Engineer: The target is the archaeal divalent-cation tolerance protein CutA: MISVYVTFPSQKAAQALARKVVAERLLACANLFPITSIYRWKSKLVEAKEWAMIGKCDKGKLRQVEKRILELHPYKVPCIVWHEEKATPKYAAWVRETGRR

The starting design is an 83-residue minibinder: GEEELARELIEIGEDVSRIDGGGASPEEQERTDRFYEAMEELIRQGMAAVARRVLERVREADPDANVLKIFEEELEKVERRLQ

Backbone model:
């Protein structure tokens, strides 16, 4: 099972993308939450409020998910990272079955 | 009116389209949220011509603008239903 982490400039941007990729059955679900991001930008330390998405998908969907998020994300070079996760068998099966249609 | 709203949204959309990844300023984040909210409202109210004009003008300024794709797809659905 794959967990995908994506950050967004605003709540509306995160909601719009999450609704679409879940409706398209690329992600089985998406959890959205506000974050504080700290990073360097043009030689300055920036602290900003952003929104994050954690989405779950089957490993076989990962390439499609990545491509679709890149198409829909407002940034030209968005933060899109992923890792494999262990999950309870029934939850993993549910994630896998959601994407098979 | 509608022309003034369209001009404001085009300017905001052009600014949003230029945001690189890795973190937008707080001002850029606020403008992004305003752009999304306004575009969603235009499409919901069936103001397809205004929304289309905004998208086209932003794309002229930035042909590679990713911010437009999600609205383009929703607008196409609305335009298709008007046929």
């Amino acid at each position: 099972m794959i967990s995908v982490y994506v950050t967004f400039p605003s709540q509306k941007a995160a909601q719009a993308l999450a609704r679409k990729v879940v409706a398209e059955r690329l992600l089985a679900c998406a959890n959205l939450f506000p974050i504080t991001s700290i990073y360097r930008w043009k030689s300055k330390l920036v602290e900003a409020k952003e929104w994050a998405m954690i989405g779950k998908c089957d490993k076989g969907k990962l390439r499609q998910v990545e491509k679709r998020i890149l198409e829909l994300h407002p940034y030209k070079v968005p933060c899109i990272v992923w890792h494999e996760e262990k999950a309870t068998p029934k939850y993993a099966a549910w994630v896998r079955e959601t994407g098979r249609r | 009116g509608e022309e003034e709203l369209a001009r404001e949204l085009i300017e905001i959309g052009e600014d949003v389209s230029r945001i690189d990844g890795g973190g937008a300023s707080p001002e850029e984040q606020e403008r992004t949220d305003r752009f999304y909210e306004a575009m969603e409202e235009l499409i919901r109210q069936g103001m397809a011509a205004v929304a289309r004009r905004v998208l086209e003008r932003v794309r002229e300024a930035d042909p590679d603008a990713n911010v437009l794709k999600i609205f383009e797809e929703e607008l196409e659905k609305v335009e298709r239903r008007l046929q």

Where do they meet?

Analyst: The binder's helices 2 and 4 lie against the target's helix around K12 to K20 and its stretch from R68 to P74. Binder loops reach the target's Y39, Y75 and K76. All structures and effects on binding here are computed, not measured.

Engineer: The first trial is K69N, in binder helix 4, where the lysine rests against the target's E71 and L72. Where is it predicted to land relative to the start?

Analyst: On par, so the starting design stays. The asparagine hydrogen-bonds to the backbone of target E71, and binder N66 now touches target K76. These contacts may make up for the lost packing.

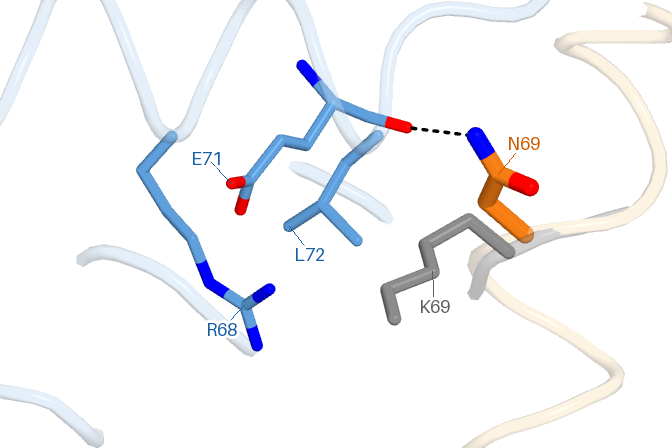
Binder swap K69N near target R68, E71 and L72, with the old side chain gray, the new one orange and target residues blue. Here and below, any dashes link polar atoms that lie close in one sampled model; the discussion ignores those that don't recur across predictions.

Engineer: Binder loop residue D20 only grazes the target's Y75 and K76. Does D20K lose predicted affinity?

Analyst: No, it is preserved, and the swap is not kept. The new residue pairs its backbone with target K76 and V77. Binder D64 gains a hydrogen bond to K76, while binder N66 loses one to target L70. The new bonds at position 20 need no particular side chain, which may be why reversing the charge matters little.

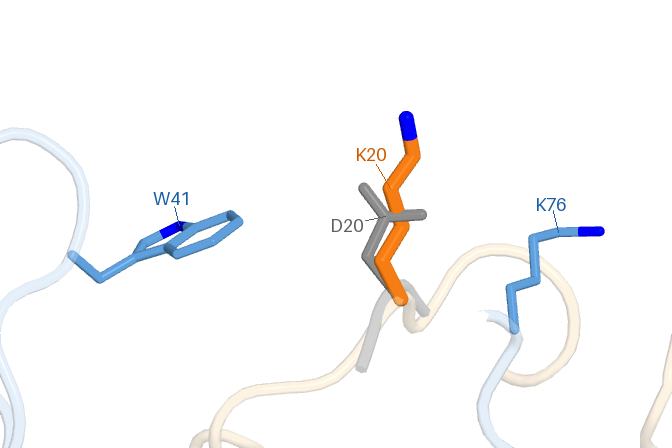
Binder swap D20K beside target W41 and K76.

Engineer: In binder helix 4, E73 lies against target K20 and forms salt bridges with it and R68, though target E24 is also close. Would you expect E73A to loosen the hold?

Analyst: Yes, the predicted hold loosens, and the swap is dropped. The variant has no reliable pose to inspect. Alanine cannot form those salt bridges, which probably outweigh any repulsion from E24.

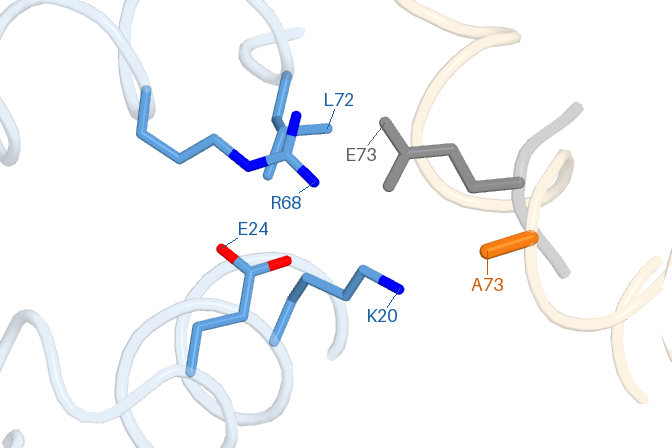
Binder swap E73A with target K20, E24, R68 and L72.

Engineer: Earlier in that helix, binder V67 sits on target P74. With V67F, would the modelled binder hold more firmly?

Analyst: Yes, more firmly, and this becomes the best design so far. Phenylalanine also sits on P74, and an aromatic face plausibly covers the proline ring better. Other contacts shift too: binder A24 replaces Q29 against target P9, binder D64 hydrogen-bonds to target K76, and some packing on target S10 and K20 disappears.

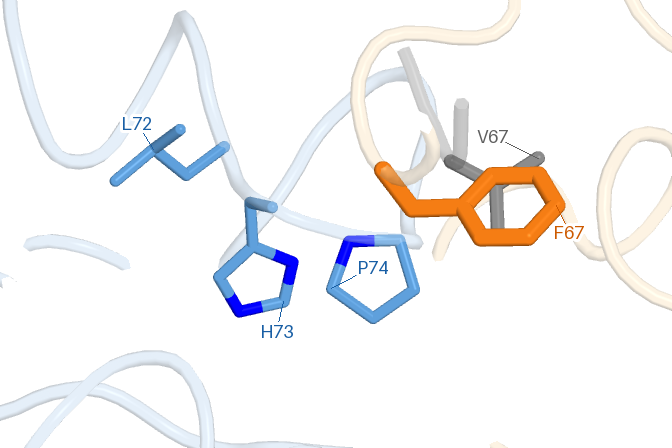
Binder swap V67F near target L72, H73 and P74.

Engineer: Binder K69 now touches target L72 and lies near the like charge of target R68. Where does K69R land against the best design so far?

Analyst: On par in the prediction, so lysine stays. Arginine adds a salt bridge with target E71 and still touches L72. It also remains close to R68, which may limit the benefit.

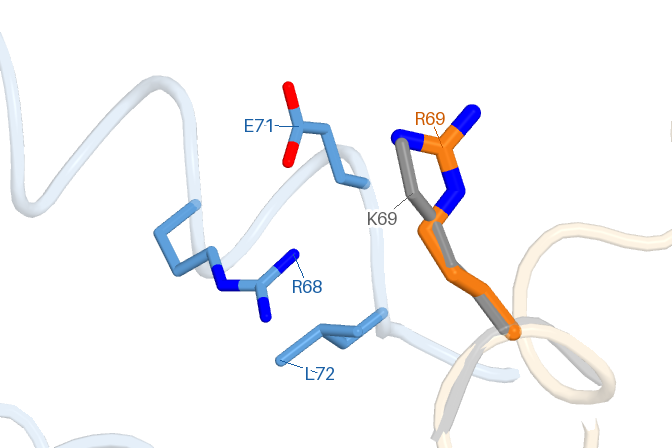
Binder swap K69R among target R68, E71 and L72.

Engineer: The next trial combines D33S, F67L and E74K. In binder helix 2, D33 hydrogen-bonds to target S10 and the backbone of K12, and leans on K12. Binder F67 covers target P74, and binder E74 forms a salt bridge with target K20. Is predicted affinity lost?

Analyst: Yes, a great deal, and none is kept. No dependable pose emerges. Serine shortens a hydrogen-bonding side chain, leucine removes the aromatic ring, and lysine puts a positive charge by K20. Any of these could contribute.

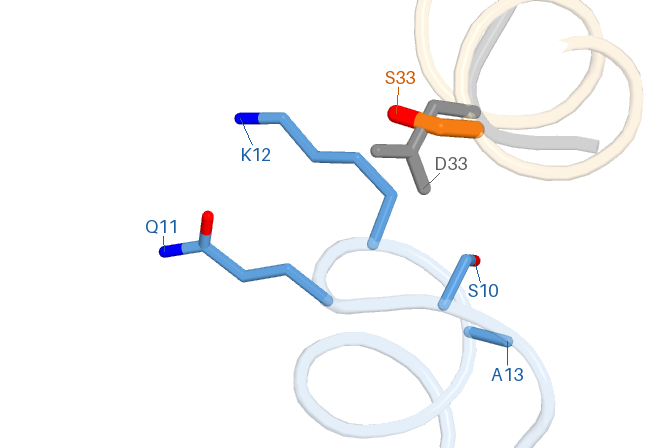
Binder swap D33S, with the variant laid onto the earlier design's pose, near target S10, Q11, K12 and A13.

Engineer: Binder loop residue G22 makes a backbone hydrogen bond to target Y39. Would you expect G22L to loosen the hold?

Analyst: No, the computed hold is about the same, and glycine stays. Leucine nestles against target W41 and V77, but the bond to Y39 is gone. It looks like an even exchange.

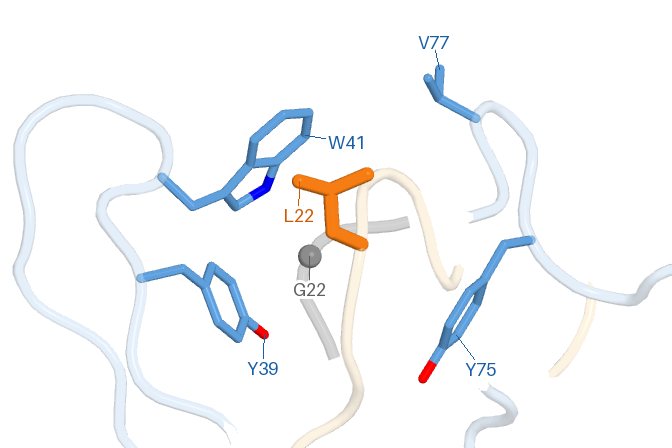
Binder swap G22L with target Y39, W41, Y75 and V77.

Engineer: In the best design so far, binder D20 pairs its backbone with target K76 and V77. Would D20F make the predicted grip firmer?

Analyst: No, about as firm as before, so it is set aside. The pairing survives, the ring lies against K76, and binder I19 also gains a backbone bond to K76. The contacts don't explain why these additions bring no benefit.

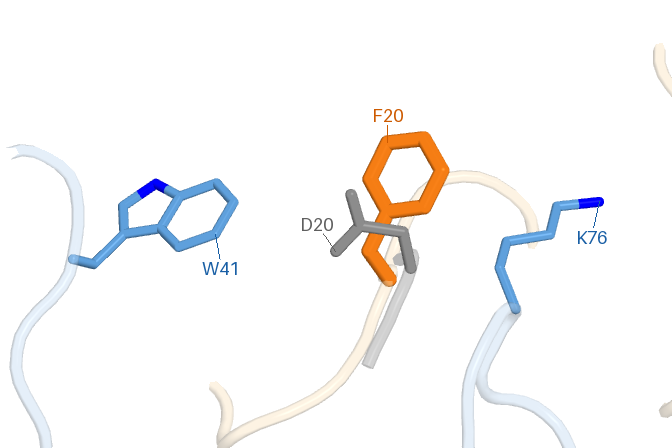
Binder swap D20F beside target W41 and K76.

Engineer: Its loop neighbour, binder I19, rests on target Y75. Where does I19L land in the prediction?

Analyst: Above the best design so far, which it replaces, carrying F67 along. Leucine touches both P9 and Y75 on the target and bonds backbone to backbone with K76. Branching farther from the backbone than isoleucine, it probably fits this nonpolar patch better.

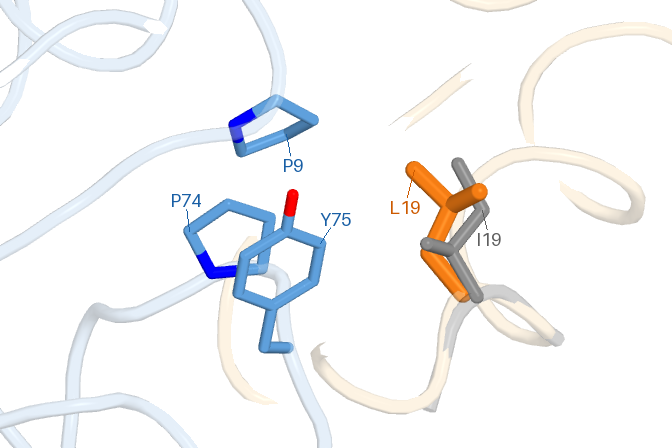
Binder swap I19L near target P9, P74 and Y75.

Engineer: In this design, binder K69 has a salt bridge with target E71, while still touching L72 and lying near R68. Does K69R lose predicted affinity here?

Analyst: No, it is preserved, and lysine again stays. Arginine makes the same contacts, so the two positive side chains appear interchangeable.

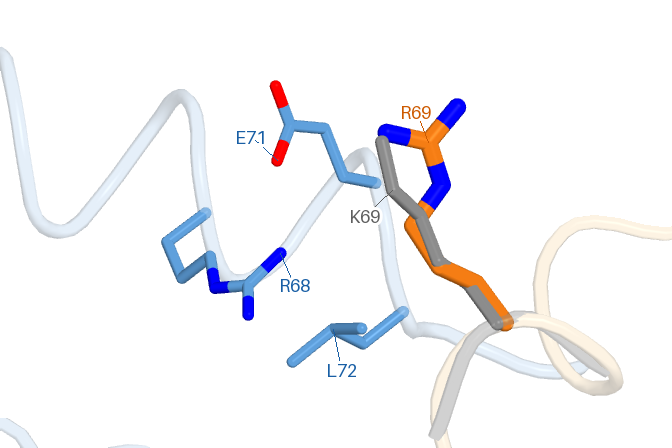
Binder swap K69R in the L19 design, with target R68, E71 and L72.

Engineer: Binder L19 spans target P9 and Y75 and has that backbone bond to K76. Would you expect L19A to loosen the hold?

Analyst: Yes, the predicted hold loosens sharply, so leucine stays. Alanine makes no lasting contact. Binder D20 also loses its bond to target V77, and binder A24 gives way to Q29 at target P9. The larger side chain seems to seat the surrounding loop.

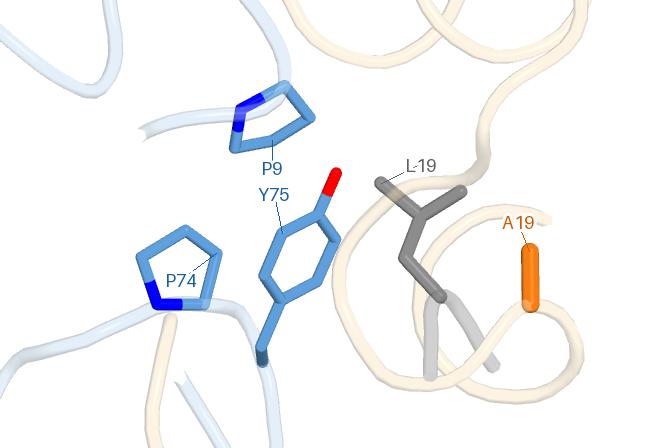
Binder swap L19A near target P9, P74 and Y75.

Engineer: Binder E73 still bridges target K20 and R68, with target E24 nearby. With E73K, would the modelled binder hold more firmly?

Analyst: No, less firmly, and glutamate stays. Lysine hardly reaches K20, both salt bridges vanish, and binder N66 loses contact with target L70 and E71. Together with the alanine result, this suggests the position needs a negative charge.

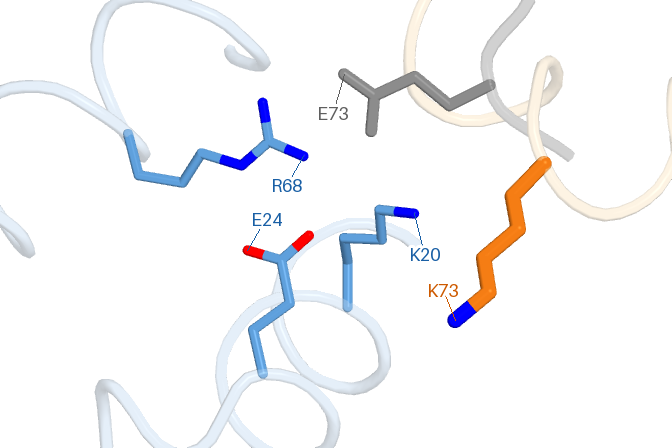
Binder swap E73K with target K20, E24 and R68.

Engineer: In binder helix 2, Y36 lies across the target's K12, A13 and A16. Where is Y36D predicted to land?

Analyst: Far below the best design so far, so it is discarded. No trustworthy pose is found. The two alanines and the lysine's carbon chain offer a nonpolar surface that a ring can cover, and a short, charged aspartate probably cannot.

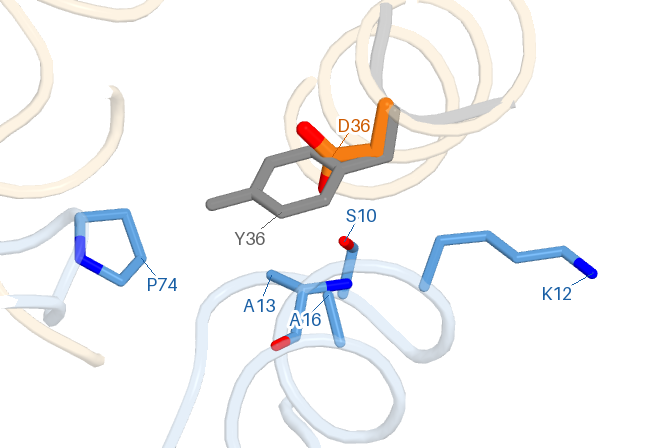
Binder swap Y36D, laid onto the earlier design's pose, with target S10, K12, A13, A16 and P74.

Engineer: Now D33L, Y36D and E37D together, all in binder helix 2. D33 hydrogen-bonds to target S10 and K12, Y36 covers that same nonpolar surface, and E37 touches target K12 and forms a salt bridge with it. Does predicted affinity fall?

Analyst: Yes, steeply, and none is carried forward. The pose is again uncertain. Leucine's side chain cannot hydrogen-bond, and aspartate has less reach than glutamate, but Y36D alone already causes a large predicted loss, so the other swaps cannot be judged.

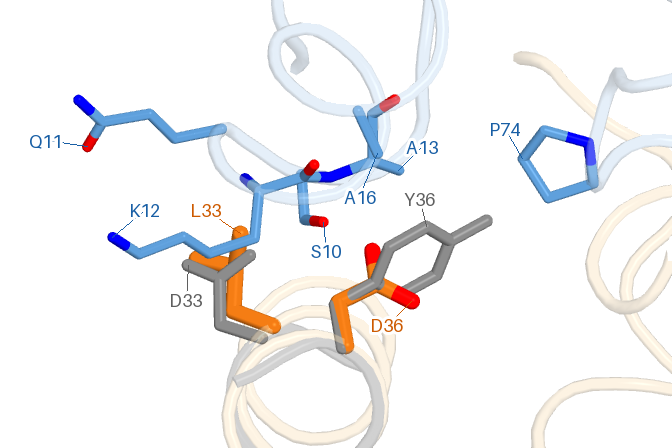
Binder swaps D33L and Y36D, laid onto the earlier design's pose, near target S10, Q11, K12, A13, A16 and P74.

Engineer: Another trial joins Q29H, Y36E and I70V. Binder Q29, in helix 2, touches target K49 and hydrogen-bonds to its backbone. Y36 covers target K12, A13 and A16, and binder I70, in helix 4, meets target A16, L17 and L72. Would you expect the hold to loosen?

Analyst: Yes, greatly in the prediction, and all are dropped. There is no convincing pose. An acid in place of Y36 is a reasonable suspect, but histidine could disturb the K49 bond and valine fills less space, so the cause is not isolated.

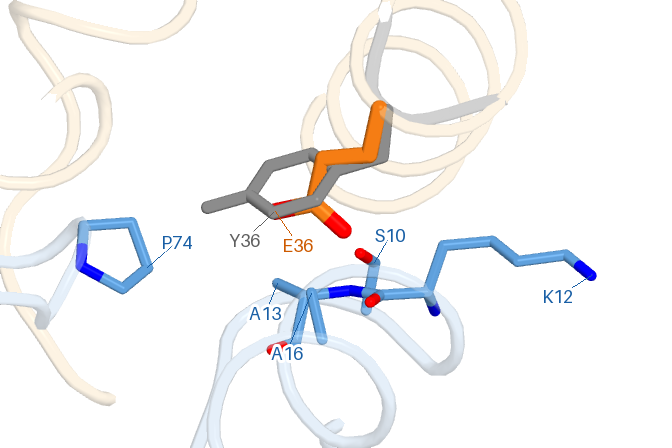
Binder swap Y36E, laid onto the earlier design's pose, with target S10, K12, A13, A16 and P74.

Engineer: Take E40P, K69D and E74D. Binder E40, in helix 2, forms a salt bridge with target R19. Binder K69 bridges to target E71 and touches L72, and binder E74 bridges to target K20. Would the modelled hold be firmer?

Analyst: No, less firm, so none stays. Proline loses the R19 bridge and may distort the helix. Binder D69 only brushes E71 and L72, and binder N66 comes away from target L70 and E71. Binder D74 keeps the K20 bridge, which points toward the other swaps without singling one out.

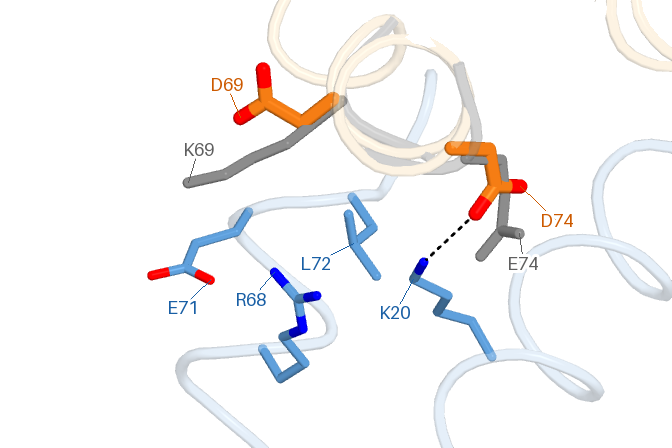
Binder swaps K69D and E74D near target K20, R68, E71 and L72.

Engineer: Now D20I, A24D and D64N, all in binder loops. D20 pairs its backbone with target V77, A24 touches target P9, and D64 has a backbone hydrogen bond to target K76. Where does this variant land?

Analyst: Above the best design so far in the prediction, and all three swaps are kept. Binder I20 lies against target W41 and K76 and pairs its backbone with K76 and V77. Binder D24 trades P9 for a backbone bond with target K49, and binder N64 retains the bond to K76. Binder S17 also gains a bond to K76, while binder G22 loses its bond to target Y39. The loop plausibly sits more snugly, but no single swap can be credited.

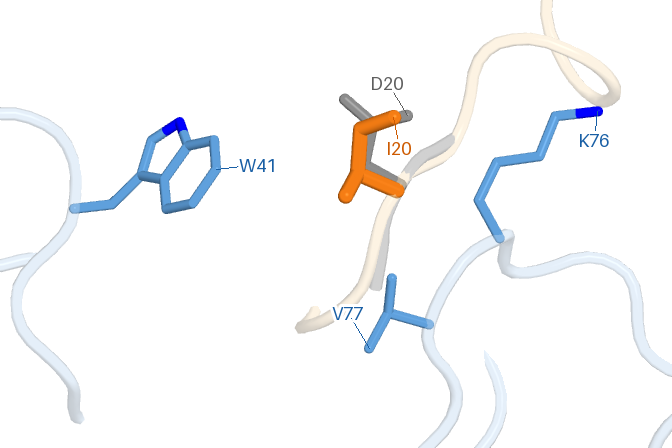
Binder swap D20I with target W41, K76 and V77.

Engineer: Which design is best overall?

Analyst: That one, with I19L, D20I, A24D, D64N and V67F. It is predicted to bind far better than the start, with a confidently modelled interface: GEEELARELIEIGEDVSRLIGGGDSPEEQERTDRFYEAMEELIRQGMAAVARRVLERVREADPNANFLKIFEEELEKVERRLQ

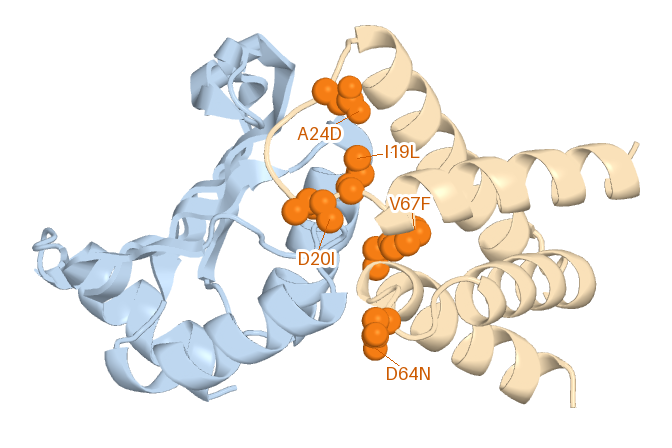
The whole final complex, with the target pale blue, the binder pale orange and side chains that differ from the start as orange spheres.

Engineer: So what does this target want from a binder?

Analyst: The predictions favor well-fitted nonpolar side chains at three binder positions: leucine at 19 against target P9 and Y75, tyrosine at 36 across target K12, A13 and A16, and phenylalanine at 67 on target P74. They also favor glutamate at binder position 73, between target K20 and R68.

Around these, the best model pairs the binder's loop backbone with target K49, K76 and V77. It keeps binder D33 at target S10, I70 on the nonpolar surface by target L72, and E40 and E74 opposite target R19 and K20, though none of those four is tested alone. Binder positions 20, 22 and 69 tolerate the single swaps tried, and a new contact there need not raise predicted affinity.

The changes to avoid, by these predictions, are shrinking binder position 19 to alanine, replacing the ring at 36 with an acid, and removing or reversing the negative charge at 73.